# Designing a nanobody against ribosomal protein S8

The target is ribosomal protein S8 from Lipomycetaceae.

Target sequence: MSLGNLAYMCSHFQNASRVGLPMISFTYTKLHLGVLLGLYRNGLINSVTIGTKMGPNMQPAEIEAYDPEKVALRRLWVSLKYKDGNPVISKAAIVSRPSKRVTMKFEELKHIAGGRGIRKVAALQPGEILLLRTDKGVLECREAIAIRRGGEIICRFGL

Starting nanobody, numbered sequentially along the chain: QVQLVESGGGLVQAGGSLRLSCAASGYTDDIFFYGWFRQAPGKEREGVAAMWVDLDTILYADSVKGRFTISRDKGKNTVYLQMDSLKPEDTATYYCAAVYFVDDDSPKAHWGQGTQVTVSS

Folding the sequences together gives this model.
Amino acid sequence: MSLGNLAYMCSHFQNASRVGLPMISFTYTKLHLGVLLGLYRNGLINSVTIGTKMGPNMQPAEIEAYDPEKVALRRLWVSLKYKDGNPVISKAAIVSRPSKRVTMKFEELKHIAGGRGIRKVAALQPGEILLLRTDKGVLECREAIAIRRGGEIICRFGL
Amino acid sequence: QVQLVESGGGLVQAGGSLRLSCAASGYTDDIFFYGWFRQAPGKEREGVAAMWVDLDTILYADSVKGRFTISRDKGKNTVYLQMDSLKPEDTATYYCAAVYFVDDDSPKAHWGQGTQVTVSS
Repeated sequence: MSLGNLAYMCSHFQNASRVGLPMISFTYTKLHLGVLLGLYRNGLINSVTIGTKMGPNMQPAEIEAYDPEKVALRRLWVSLKYKDGNPVISKAAIVSRPSKRVTMKFEELKHIAGGRGIRKVAALQPGEILLLRTDKGVLECREAIAIRRGGEIICRFGL
Repeated sequence: QVQLVESGGGLVQAGGSLRLSCAASGYTDDIFFYGWFRQAPGKEREGVAAMWVDLDTILYADSVKGRFTISRDKGKNTVYLQMDSLKPEDTATYYCAAVYFVDDDSPKAHWGQGTQVTVSS
């Protein structure tokens, strides 16, 4: 039940990018990690690292405080990417909502990636990516096409 | 369910080396963290080395930094602790722990049964 957290994630990205922040953070969840790794693999952020709520660095002494049951209290820190002073991520939006889930087969994803919208999901623009929750984890649209997987369209990121 | 089995412990002279293994089985695809911990008699359990699998983040306790190395063989679902330049102070029962997601954001930890390491002077 993490789709509400995606709405916050999208808002957080947009707000931070508008202000020009160098780094932001999120709680450590499977969905957050999947989305951030998808962004990283596709060049939309500089890095993802493990930190605490106090900051992006973990000190060596903190290993004694690594209670396995509390590992999820660590945070995912993201270094935001800018090009010529402009954010690489200007827009971030959820697609699938708890009340209205949006899924597509890989054939439909080909249309989205190829420049044609389907069922109110707009075609990808240059610099945009579309992330899906699949049985192989969170994948970008083109990554899912490559392995012939469909899934739930969770969010899109771009200019 | 995840199961962890440690092996590789034993008796070794100070300055020697041992390699501990932690074989994971069961529901292993969602493991995102492995850790090595140790507990000497009469002391609390302490963290030794930690690895966040997907981000390749590794941390070591100050007392073992430069001497111990955590690594993973993805194909065998096995995590190792290479222990070099061992000291009598390293004598303890060593435990492997793994954390995995049960649901989207519900992590669960599982511990191995432990393996004894004894370092003699």

Every structure and outcome here is a prediction, with no measured affinity behind it.

## CDR2 and the surface around target Ile50

Q: The first parent sequence is the starting nanobody. Its Leu55, in CDR2, rests on target Leu33, Val48 and Ile50, while Asp105, in CDR3, grazes target Asn5 and Thr29. What does L55Q + D105G do?

A: Computed binding is about unchanged, and the parent sequence stays. Gln55 keeps the contact with target Ile50 and hydrogen-bonds to Tyr28, while Gly105 makes only glancing contact. Binder Trp111 gains a hydrogen bond to target Glu69, but binder Asp104 loses its backbone bond to target Lys30. Gains and losses may cancel.

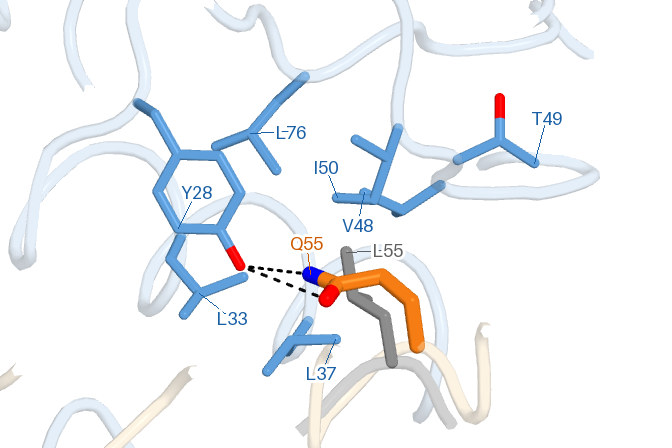
L55Q near target Tyr28, Leu33, Val48 and Ile50, with the old side chain gray, the new one orange and target residues blue. Only one of the repeated predictions is pictured each time, with dashes for its possible hydrogen bonds; only those that persist from model to model count as bonds in the text.

Q: Besides Leu55 on its hydrophobic patch, the binder sets CDR3's Phe101 against target Tyr28, Thr29 and Lys30, and Pro107 against target Ala72. How does L55G + F101L + P107I fare?

A: The calculation strongly disfavors it, and it is dropped. No reliable binding pose emerges. Removing a side chain, an aromatic ring and a rigid proline together could undermine both packing and loop shape, but their effects cannot be separated.

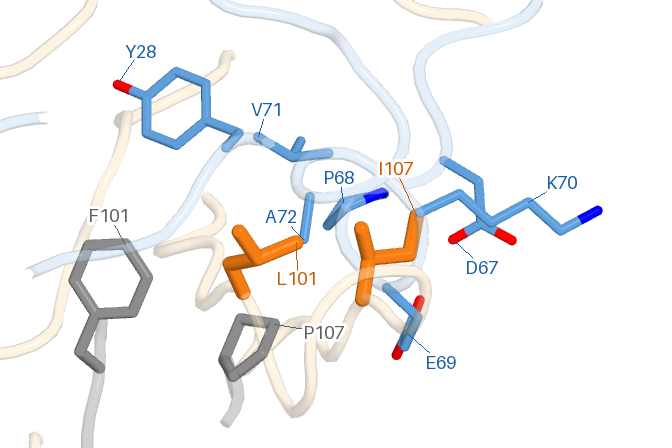
F101L and P107I, overlaid on the parent's pose, near target Tyr28, Pro68, Val71 and Ala72.

Q: Binder Asp54, in CDR2, lies against target Leu33. What happens with D54E?

A: Computed binding holds roughly level, so the parent sequence is retained. The longer Glu54 reaches target Leu37 instead, apparently trading one helical leucine for another without finding a partner for its charge.

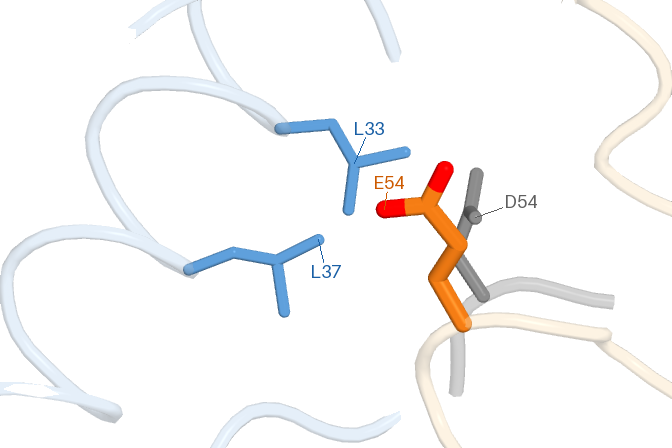
D54E beside target Leu33 and Leu37.

Q: In CDR2, Trp52 spans target Tyr28, Ile50, Met58, Tyr66 and Val71, and Thr57 also touches Ile50. What follows from W52V + T57G?

A: The pair is expected to hurt badly and is discarded. The model cannot place this candidate with confidence. Valine probably covers too little of the surface under the tryptophan ring, though glycine may also loosen the loop.

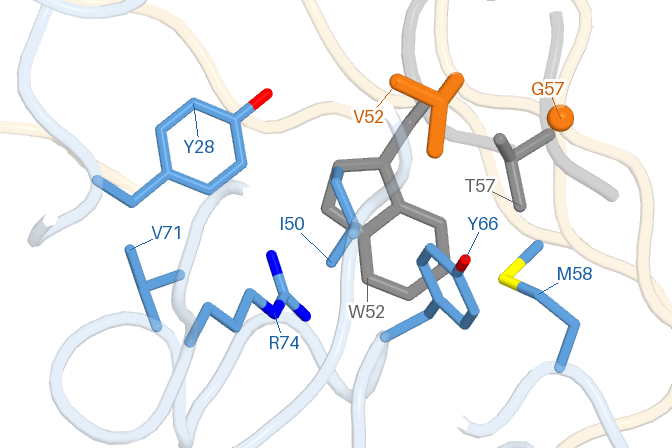
W52V and T57G with target Tyr28, Ile50, Met58, Tyr66 and Val71.

## CDR3 and CDR1, from target Lys30 to Arg74

Q: In CDR3, Val102 has no lasting target contact, whereas Asp104 forms a backbone hydrogen bond with target Lys30 and a salt bridge with Arg133. What is the effect of V102I + D104W?

A: Computed binding goes up, and this candidate becomes the parent sequence. Trp104 makes backbone bonds to target Lys30 and Leu31 and lies against both, as well as Arg133, Gly137 and Val138. Binder Trp111 also gains a hydrogen bond to target Glu69. Broad packing plausibly outweighs the lost salt bridge, though Ile102, still without a steady contact, could contribute through loop shape.

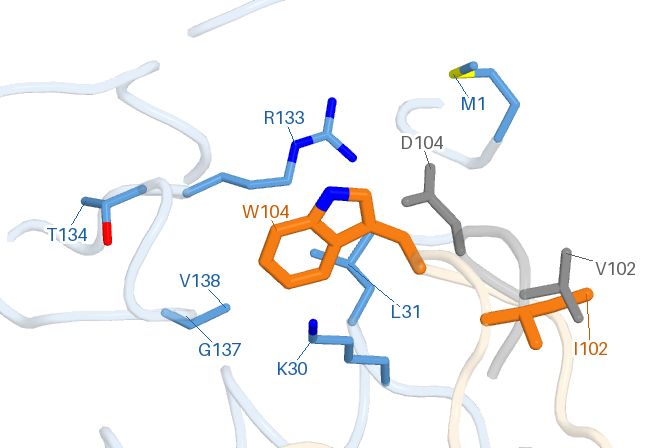
D104W and V102I with target Lys30, Leu31, Arg133, Gly137 and Val138.

Q: Binder Pro107, in CDR3, now sits against target Val71. How is P107W judged?

A: It is favored by the calculation and joins the parent sequence. Trp107 leans on target Glu69 and Leu73, and binder Asp105 gains a hydrogen bond to the backbone of target Ser2. The ring may bury more surface, or losing proline may let the loop settle differently.

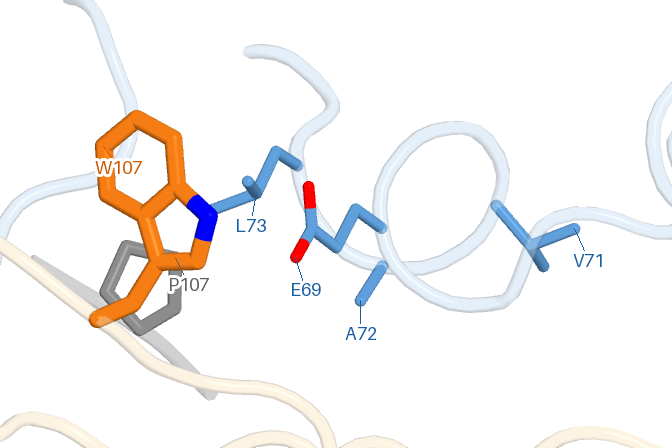
P107W near target Glu69, Val71, Ala72 and Leu73.

Q: In CDR1, Phe32 contacts target Tyr28, Ala72 and Leu73, and Phe33 contacts Val71 and Ala72. CDR3's Asp105 bonds to the target Ser2 backbone. What comes of F32Y + F33H + D105S?

A: Computed binding goes down sharply, and none of these mutations is kept. Tyr32 retains only target Tyr28, His33 only Val71, and Ser105 loses the hydrogen bond. More polar rings may suit this largely nonpolar surface poorly, but the lost bond could matter too.

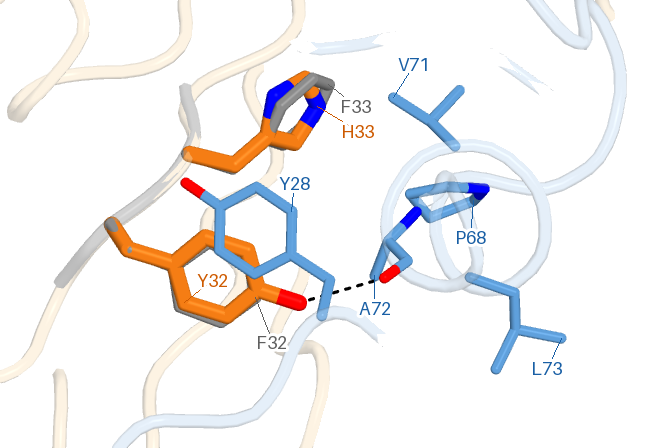
F32Y and F33H with target Tyr28, Val71, Ala72 and Leu73.

Q: CDR2's Trp52 covers target Tyr28, Ile50, Met58, Val71 and Ala72, bonding to the Ala72 backbone. CDR3's Trp104 lies across target Lys30, Leu31, Arg133, Gly137 and Val138. What does W52Y + W104E bring?

A: It is expected to hurt, so the parent sequence stands. Tyr52 reaches only target Tyr28 and Ile50. Glu104 restores a salt bridge to target Arg133 but gives up much of the packing and the Leu31 backbone bond. Reduced coverage at either site could explain the decline.

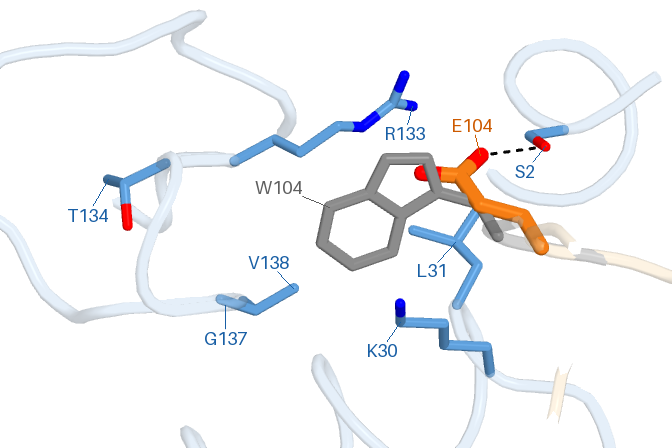
W104E with target Lys30, Leu31, Arg133, Gly137 and Val138.

Q: Along CDR3, Phe101 touches target Tyr28, Thr29, Lys30 and Leu33, Trp104 covers the patch around target Leu31 and Arg133, and Trp107 meets target Glu69 and Leu73. What about F101Y + W104D + W107D?

A: The calculation favors this candidate, making it the parent sequence, with Ile102 carried along. Tyr101 rests on target Tyr28 and Lys30. Asp104 keeps the backbone bonds to target Lys30 and Leu31 and pairs with Arg133, while Asp107 forms a salt bridge with target Arg74. Matching acids to these arginines may be worth more than the tryptophans' bulk, although no mutation here can be credited alone.

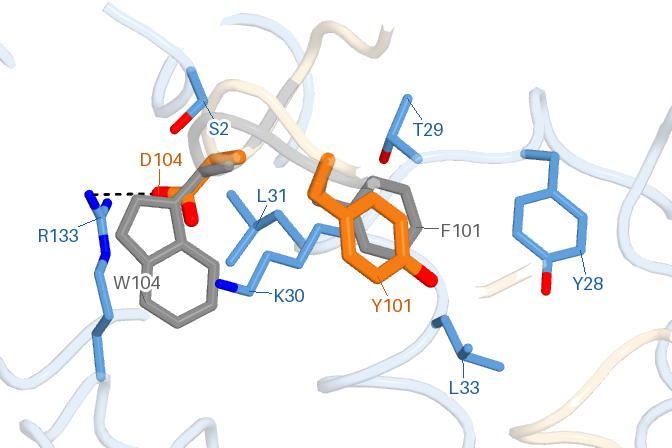
W104D and F101Y with target Tyr28, Lys30, Leu31 and Arg133.

Q: Binder Asp104 now combines backbone bonds to target Lys30 and Leu31 with the Arg133 salt bridge. How does D104L compare?

A: Computed binding goes down steeply, and Asp104 stays. Leu104 merely brushes target Tyr28, Thr29, Lys30 and Val71, and the bridge from binder Asp107 to target Arg74 disappears, suggesting a wider shift. Since tryptophan worked here earlier, charge is not the only solution. Leucine seems to offer neither the ion pair nor a broad ring to hold the loop in place.

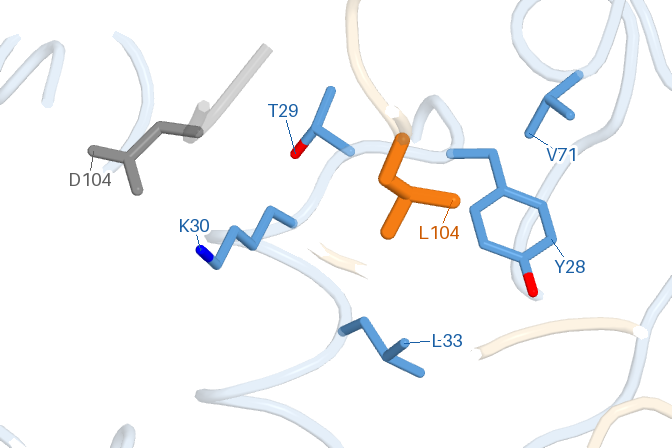
D104L, with the parent overlaid on the candidate's pose, near target Tyr28, Thr29, Lys30 and Val71.

## The surfaces around target Tyr28 and Pro68

Q: CDR2's Leu55 nestles among target Tyr28, Leu33, Val48 and Ile50, and CDR3's Ala109 sits on target Pro68 and Glu69. What is predicted for L55V + A109F?

A: The pair is heavily disfavored by the calculation and is set aside. Val55 keeps only target Leu33 and Ile50, and Phe109 only Glu69. Binder Phe33 leaves target Pro68, and binder Trp111 loses its bond to target Glu69. Valine may be too short, or phenylalanine may crowd the target loop.

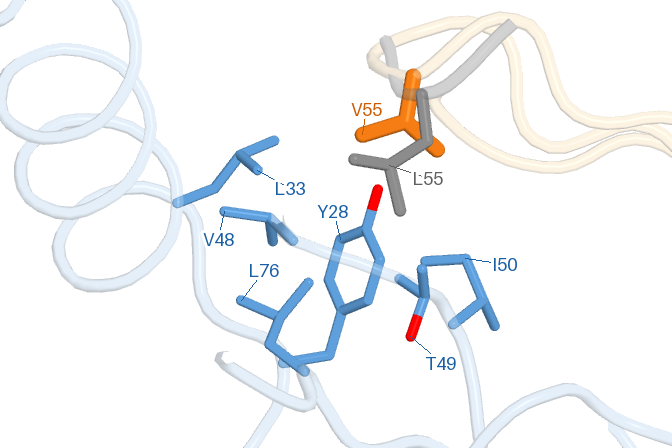
L55V with target Tyr28, Leu33, Val48 and Ile50.

Q: Binder Trp52 lies over target Tyr28, Ile50, Met58 and Tyr66, while binder Tyr101 meets target Tyr28 and Lys30. Where does W52Y + Y101W lead?

A: It is expected to hurt considerably, leaving the parent sequence in place. Tyr52 again reaches only target Tyr28 and Ile50. Trp101 adds target Thr29, but binder Leu55 and Thr57 lose their contacts with target Tyr28 and Ile50, respectively. The smaller ring at 52 is a recurring suspect, though extra bulk at 101 may share the blame.

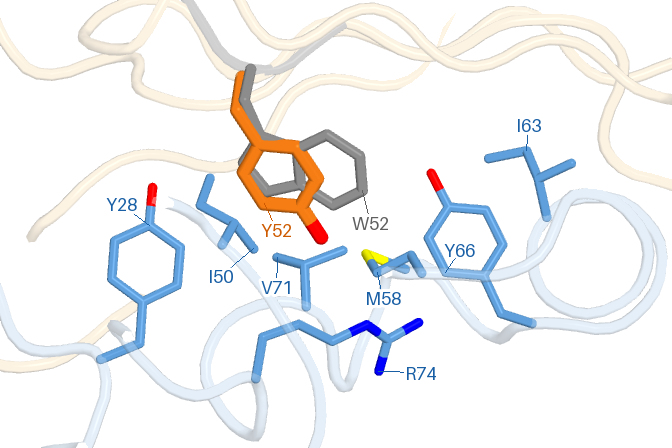
W52Y with target Tyr28, Ile50, Met58 and Tyr66.

Q: CDR1's Tyr34 makes no consistent target contact, and CDR3's Tyr101 rests on target Tyr28 and Lys30. What does Y34M + Y101F do?

A: Computed binding goes down by a wide margin, and both tyrosines remain. Met34 also has no steady contact, while Phe101 adds target Thr29 and Leu33, so the contacts do not explain the result. Because earlier parents carried Phe101, Tyr34 may be supporting the binder's own loops, but this candidate cannot settle that.

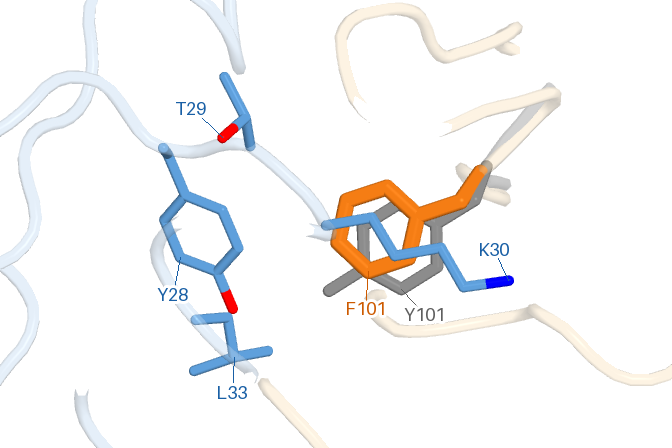
Y101F with target Tyr28, Thr29, Lys30 and Leu33.

Q: CDR1's Asp30 forms a salt bridge with target Lys30, and CDR3's Ala109 touches target Pro68 and Glu69. How does D30P + A109R turn out?

A: The calculation disfavors it strongly, and it is not adopted. Pro30 loses the bridge, while Arg109 touches the same residues as alanine without forming a salt bridge to target Glu69. In the framework, Phe37 leaves target Tyr66 and Gly47 loses its backbone bond to target Glu64. The missing charge pair, a stiffened CDR1 or crowding at 109 could each contribute.

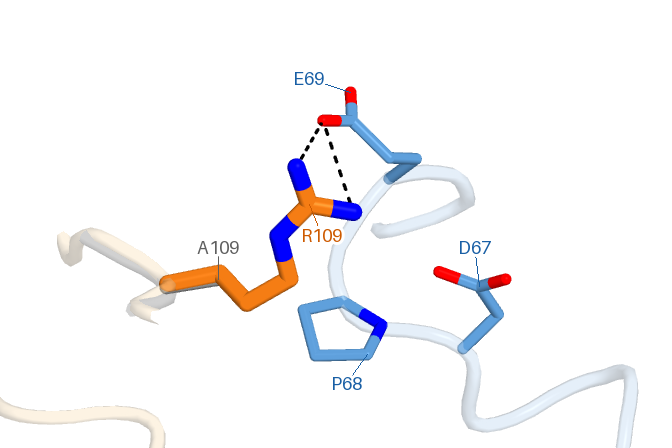
A109R beside target Asp67, Pro68 and Glu69.

Q: The ring of binder Tyr101 lies against target Tyr28 and Lys30. What happens with Y101Q alone?

A: This mutation is expected to hurt greatly, so Tyr101 is retained. Gln101 touches only target Lys30, and binder Leu55 also loses target Tyr28. A flexible amide probably cannot replace a ring that packs against Tyr28 and helps organize the neighboring contacts.

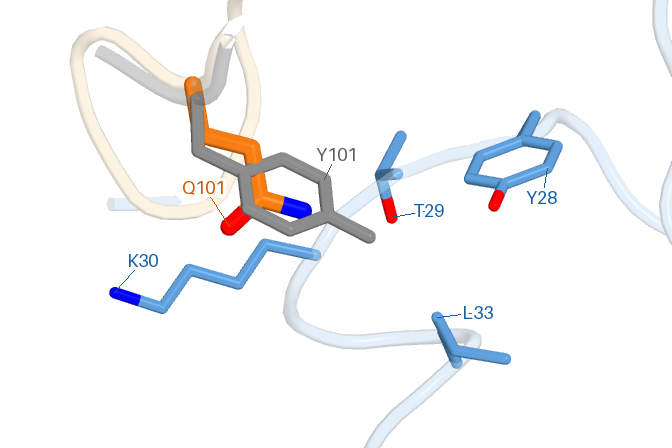
Y101Q with target Tyr28, Thr29, Lys30 and Leu33.

## The whole interface

The best design carries F101Y + V102I + P107D relative to the start, with position 104 back at aspartate. Its computed binding is far better than the starting nanobody's, and its interface is predicted with confidence.

Final sequence: QVQLVESGGGLVQAGGSLRLSCAASGYTDDIFFYGWFRQAPGKEREGVAAMWVDLDTILYADSVKGRFTISRDKGKNTVYLQMDSLKPEDTATYYCAAVYYIDDDSDKAHWGQGTQVTVSS

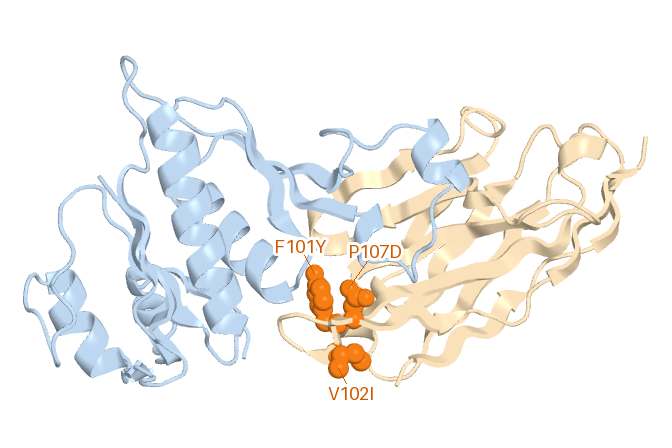
The final complex, with the target pale blue, the binder pale orange and side chains that differ from the start as orange spheres.

The predictions favor a hydrophobic center built around target Tyr28 and Ile50, covered by binder Phe32, Trp52, Leu55 and Tyr101. Position 101 appears to need an aromatic ring, with tyrosine the best supported. Every candidate that shrinks Trp52 fares worse, though each carries another mutation. Beside this center, binder Phe33, Phe37, Val99, Ala109 and Trp111 gather around target Pro68, and the candidates that enlarge Ala109 also fare poorly.

Around that packing, the predictions favor acids facing the target's basic residues: binder Asp30 with Lys30, Asp104 with Arg133, and Asp107 with Arg74. Tryptophan is a workable alternative at 104 and 107, and the better designs keep position 104's backbone bonds to target Lys30 and Leu31. Position 54 accepts either acid.

The clearest things to avoid, on these predictions, are leucine at 104 and glutamine at 101. Evidence from combined mutations also argues against shortening Leu55, making the rings at 32 and 33 more polar, or assuming that Tyr34 is free to change because it has no steady target contact.